# Side-chain replacements in a nanobody designed against a dehydrogenase domain

The target is the 6-phosphogluconate dehydrogenase NADP-binding domain-containing protein from a Deltaproteobacteria bacterium.

Target sequence: MGEPVGIVGVGLLGSAVAGVLRDAGHPLVVHDVVAEKVSALAERGARAARSAAEVARNARVVFTVLPTLESVEDAIAGVDGVLAGATAQTVILPPCGWSRPRAPVAPPCSTLR

Starting nanobody, numbered sequentially rather than by an antibody scheme: QVQLQESGGGLVQPGGSLRLSCAASGSISSIDLAGWYRQAPGKQREPVAISFNEVNAMYAEPVKGRFTISRDNAQNKVYLQMNSLKPEDTAVYYCWLLTIALRTRSWGQGTQVTVSS

A model of the two together, with the target as the first chain:
Amino acid sequence: MGEPVGIVGVGLLGSAVAGVLRDAGHPLVVHDVVAEKVSALAERGARAARSAAEVARNARVVFTVLPTLESVEDAIAGVDGVLAGATAQTVILPPCGWSRPRAPVAPPCSTLR
Amino acid sequence: QVQLQESGGGLVQPGGSLRLSCAASGSISSIDLAGWYRQAPGKQREPVAISFNEVNAMYAEPVKGRFTISRDNAQNKVYLQMNSLKPEDTAVYYCWLLTIALRTRSWGQGTQVTVSS
């Protein structure tokens, strides 16, 4: 069983990332401002967090899967953002915007459906 | 305490290029995240790029394919390569640094970029 992985943003792409990580054996901690999106993943065993800060308190690796830089920046450094719950071991990763990276934990944005 | 200083701004014609540099000094232990914002006259500050590490970056739509963020962690520097510049890129560009362990983000003073014929 892998270590918990956090996901902030569970729309279409974020849910696909969640599926890949779950299939790889990682417990999930998830948050989205739209409660219905979180509920669908919680039915499949993900832990629902009430804030990005709560995600960071319960997972070292946190993916920010959001459509704009403004929303990513707010999710990280905004009120109750990832930074508010982070430790020195916290790693924050995007799924999108990678310039041809190899990401052993998650697939690149361009390959997710 | 961390101080940031941008350089490399200036006046350039449309289609031209500039490379902005951001040098970090002071009590810096590491660069976790880094990025660039810009602010045009009379407008709100907007993000341009975020560097998550030496490999992963994210860009605002208007600059994708034209701008590249990079970093040199050994020298505590962050760069923004700006190609194919347009008049709408005219703004003051600010760099920032985020150190997760300190839960703080440091900002630079800004450097002016003007794209005009």

Every structure and outcome here is computed, and none rests on a binding measurement.

1. Can I order the nanobody with F52N without worrying about losing binding? Result: No, predicted binding drops sharply. In the starting nanobody, our first working design, F52 in the CDR2 loop rests against target V72, I92, L93 and P94. Small, polar asparagine probably cannot cover this hydrophobic patch, and the mutant has no reliable placement on the target.

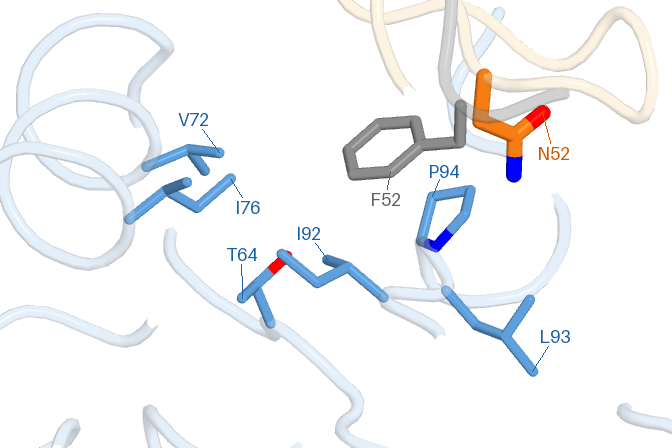
F52N beside target V72, I92, L93 and P94, with the old side chain gray, the new one orange and target residues blue. Throughout, dashed lines are the polar contacts of just the one model drawn; the discussion ignores those that don't recur across predictions.

2. Would R103L make the nanobody bind any differently from the working design? Result: Yes, it is predicted to bind far more weakly. Binder R103, in CDR3, lies against target L83 and hydrogen-bonds to the backbone of target A86. Leucine's side chain cannot donate that bond, which may be why no convincing complex emerges.

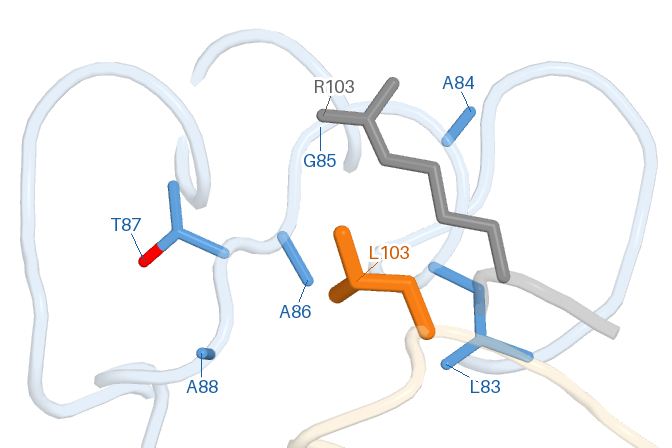
R103L near the target stretch from L83 to A88.

3. Is the A57I mutant a poorer binder than the working design? Result: No, it is modelled as an equivalent one. Binder A57, in CDR2, has no lasting contact with the target. Isoleucine only grazes target C109 and S110, while binder M58 picks up target P94. These additions seem to count for little, and A57 stays.

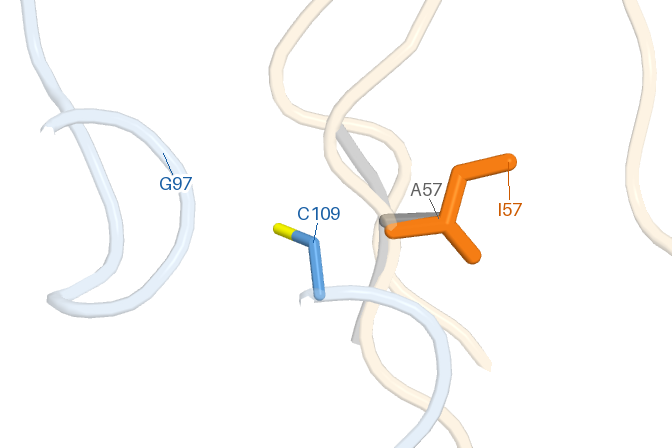
A57I with target G97 and C109.

4. Would the L98H mutant bind less well than the working design? Result: Yes, much less well in the prediction. Binder L98, in CDR3, meets target L83, one leucine against another. Histidine's polar, rigid ring probably suits that greasy spot poorly, and the mutant's position on the target becomes uncertain.

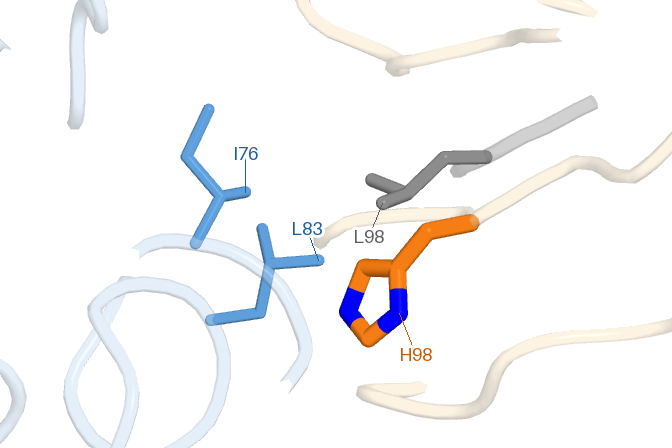
L98H beside target I76 and L83.

5. Tighter or looser binding after F52L? Result: Much looser, as computed. Leucine keeps this CDR2 position hydrophobic, yet the contacts with target V72, I92, L93 and P94 give way to an ill-defined complex. Taken with F52N, this suggests that the patch needs phenylalanine's broad, flat ring as well as its nonpolar character.

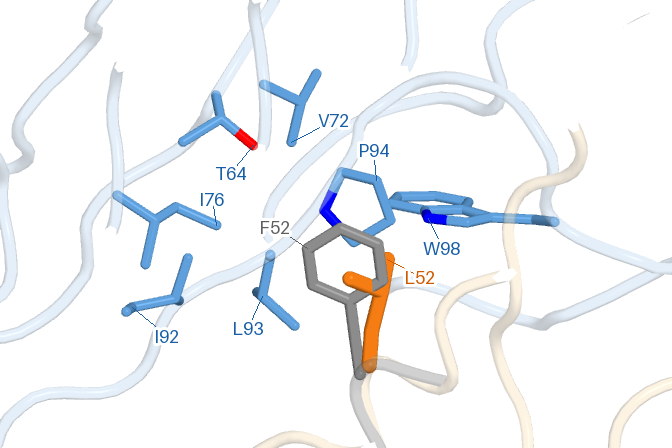
F52L, laid onto the earlier design's pose, among target V72, I92, L93 and P94.

6. Can I order L33K without risking binding? Result: No, binding is expected to drop. Binder L33, in CDR1, leans on target I76, whereas the lysine mutant cannot be placed dependably. A likely cost is moving a charged group out of water and against a nonpolar surface.

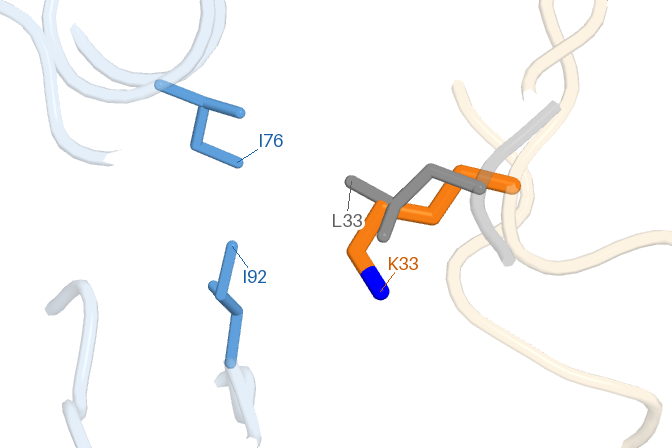
L33K next to target I76 and I92.

7. Would I100A change how the nanobody binds? Result: Yes, modelled binding is far weaker. Binder I100, in CDR3, spans target L83 and I92. Alanine's lone methyl group is probably too short to fill that space, and no clear binding arrangement remains.

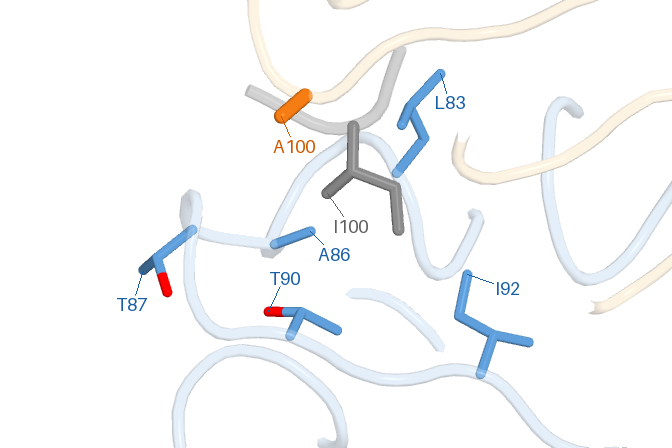
I100A, superimposed on the earlier design's pose, with target L83, T90 and I92.

8. Is the N56F mutant a poorer binder than the working design? Result: Yes, it is predicted to be far poorer. Binder N56, in CDR2, touches target P94. Aromatic rings often stack well on proline, but this mutant yields no trustworthy complex. The ring may be too bulky here, or the loop may depend on asparagine for its shape.

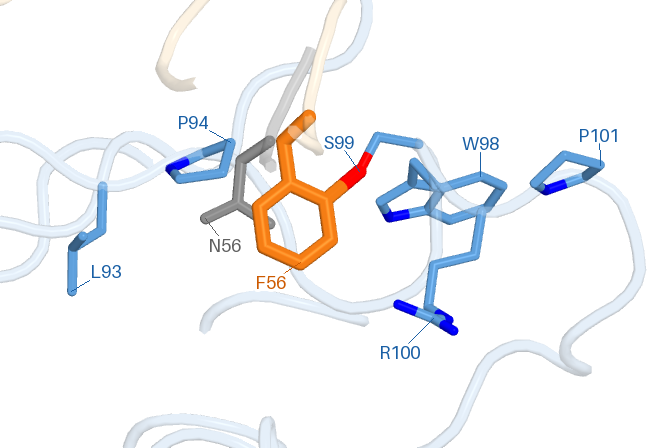
N56F near target L93, P94 and W98.

9. Would the I50G mutant bind less well? Result: Yes, far less well by computation. Binder I50, in CDR2, sits against target L69. Glycine removes the side chain and allows more backbone freedom, and either effect could explain why the mutant finds no settled position.

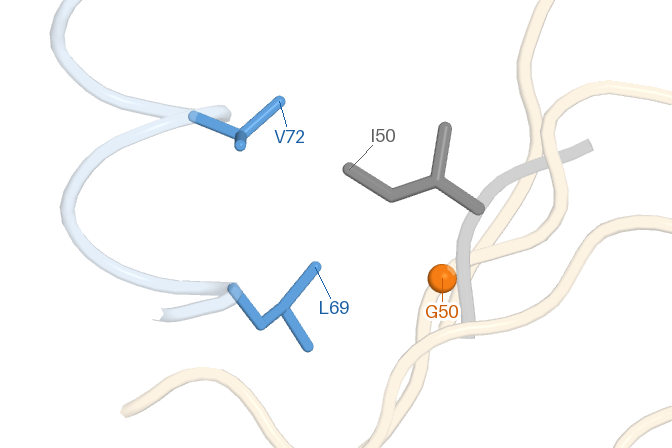
I50G beside target L69 and V72.

10. Tighter or looser binding after R103Y? Result: Much looser, the prediction says. Arginine's contact with target L83 and hydrogen bond to target A86 are traded for a complex too uncertain to interpret. Tyrosine can donate a hydrogen bond too, but its stiff ring probably cannot match arginine's flexible reach from CDR3.

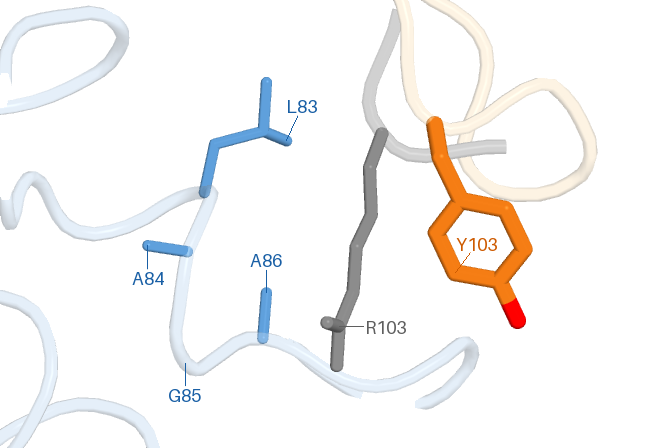
R103Y, laid onto the earlier design's pose, with target L83 through A86.

11. Can I order N56Y and expect to keep the same binding? Result: No, predicted binding falls. Tyrosine replaces the CDR2 asparagine beside target P94, and the binding geometry is again unresolved. The penalty is milder than with phenylalanine, but both results suggest that a large ring fits poorly here.

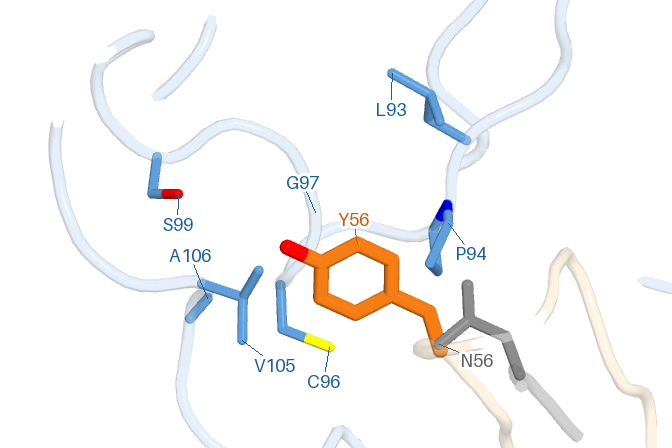
N56Y near target L93, P94, C96 and G97.

12. Would I100L leave the nanobody binding any differently? Result: Yes, it is predicted to bind more strongly. This CDR3 side chain moves from target L83 and I92 to target T90, while binder L33 gains a contact with target I92. Leucine matches isoleucine in size but branches farther from the backbone, which may let the surfaces fit better. I100L joins the working design.

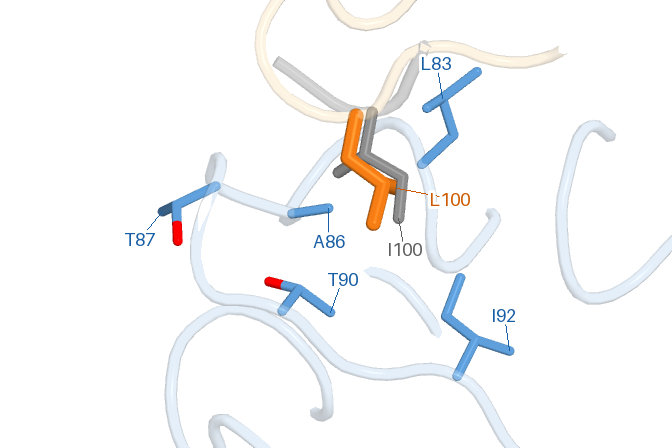
I100L among target L83, T90 and I92.

13. Is the I31N mutant a poorer binder than the updated working design? Result: No, it is modelled as a better one. Binder I31, in CDR1, makes no consistent target contact, and asparagine just brushes target T90 and V91. Elsewhere, binder N56 gains target W98 and binder L98 gains target A77, while binder R103 loses target L83. A polar residue may suit the interface rim, though the contacts give no clear explanation. I31N is carried forward.

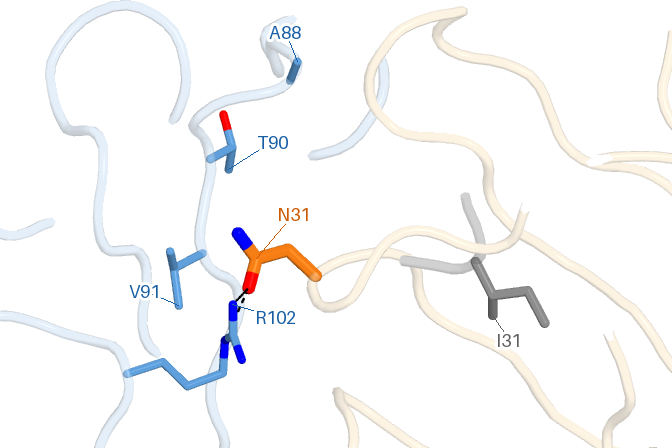
I31N, with the old binder laid onto the new pose, near target A88, T90, V91 and R102.

14. Would the L100A mutant bind less well than the working design? Result: Yes, computed binding is much weaker. Alanine touches target A88 instead of T90, and the nanobody shifts. Binder L33, F52 and N56 lose target I76, V72 and W98, respectively. New contacts from binder N31, P47 and M58 to target V91, E73 and T68 apparently do not compensate. As with I100A, a larger side chain seems necessary to seat CDR3.

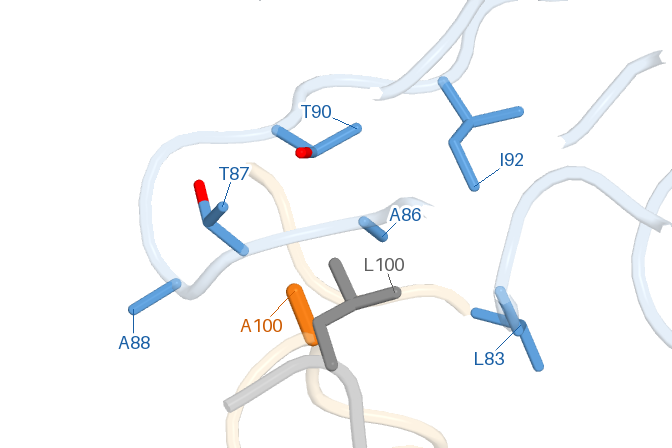
L100A with target L83, A88, T90 and I92.

15. Tighter or looser binding after S30D? Result: Neither, really, in the prediction. Binder S30, in CDR1, only skims target R102, and aspartate turns that into a salt bridge. The pairing may merely repay the cost of drawing both charges out of water. The working design keeps S30.

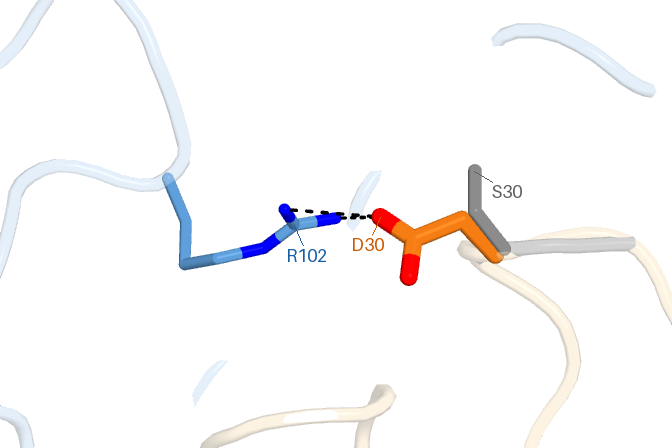
S30D beside target R102.

16. Can I order M58E without worrying about losing binding? Result: Yes, binding is predicted to improve. Binder M58, in CDR2, contacts target L69, V72 and P94. Glutamate keeps only P94, and binder N56 loses target W98, so the contacts do not explain the gain. M58E enters the working design.

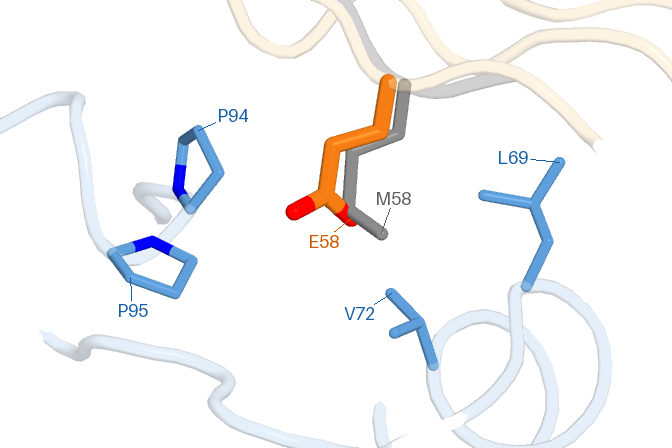
M58E near target L69, V72, P94 and P95.

17. Would R103I make the nanobody bind any differently from the working design? Result: Yes, more weakly, as modelled. In the working design, R103 of CDR3 once again lies against target L83 while bonding to the backbone of target A86. Isoleucine keeps L83 and adds target T87, but gives up the hydrogen bond. Binder L100 and A101 also lose target T90 and A88, although binder N31 gains target V91. Arginine's bond may help hold the loop in place, and R103 stays.

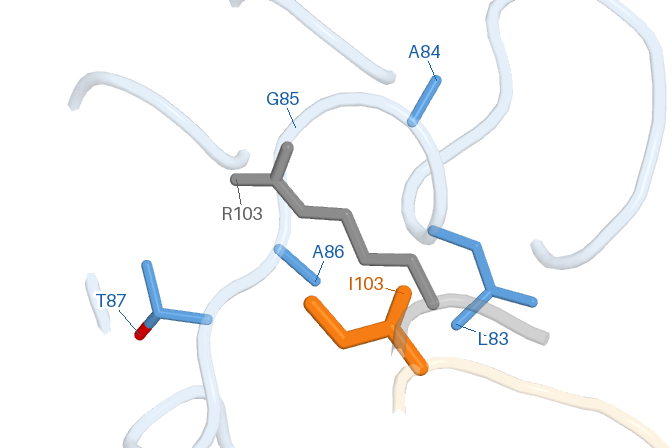
R103I alongside target L83 through T87.

The best design overall is I31N/M58E/I100L, with predicted binding far better than the starting nanobody's and a confidently modelled interface.

Final sequence: QVQLQESGGGLVQPGGSLRLSCAASGSISSNDLAGWYRQAPGKQREPVAISFNEVNAEYAEPVKGRFTISRDNAQNKVYLQMNSLKPEDTAVYYCWLLTLALRTRSWGQGTQVTVSS

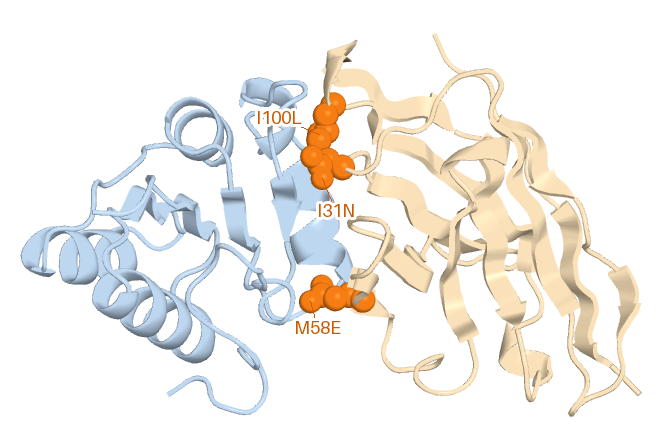
The whole final complex, with the target pale blue, the binder pale orange and the I31N/M58E/I100L side chains as orange spheres.

The predictions favor a binder that covers this target's hydrophobic surface with well-fitted nonpolar side chains. That means phenylalanine at binder position 52 against target V72, I92, L93 and P94, along with binder I50 against target L69 and V72, binder L33 against target I76 and I92, and binder L98 against target A77 and L83. At binder position 100, leucine does better than isoleucine, and alanine does far worse than either.

Around that core, the predictions favor polar binder residues: R103 for its hydrogen bond to the backbone of target A86, compact N56 beside target P94, and N31 and E58 for less evident reasons. Binder P47 and A101 add contacts, and binder R105 forms a salt bridge with target E73, though none of these is varied here.

The binder changes to avoid are shrinking positions 50, 52 or 100, putting lysine at 33 or histidine at 98, adding an aromatic ring at 56, and swapping R103 for a hydrophobic or aromatic residue. Extra contacts at the rim, even a salt bridge, need not improve predicted binding.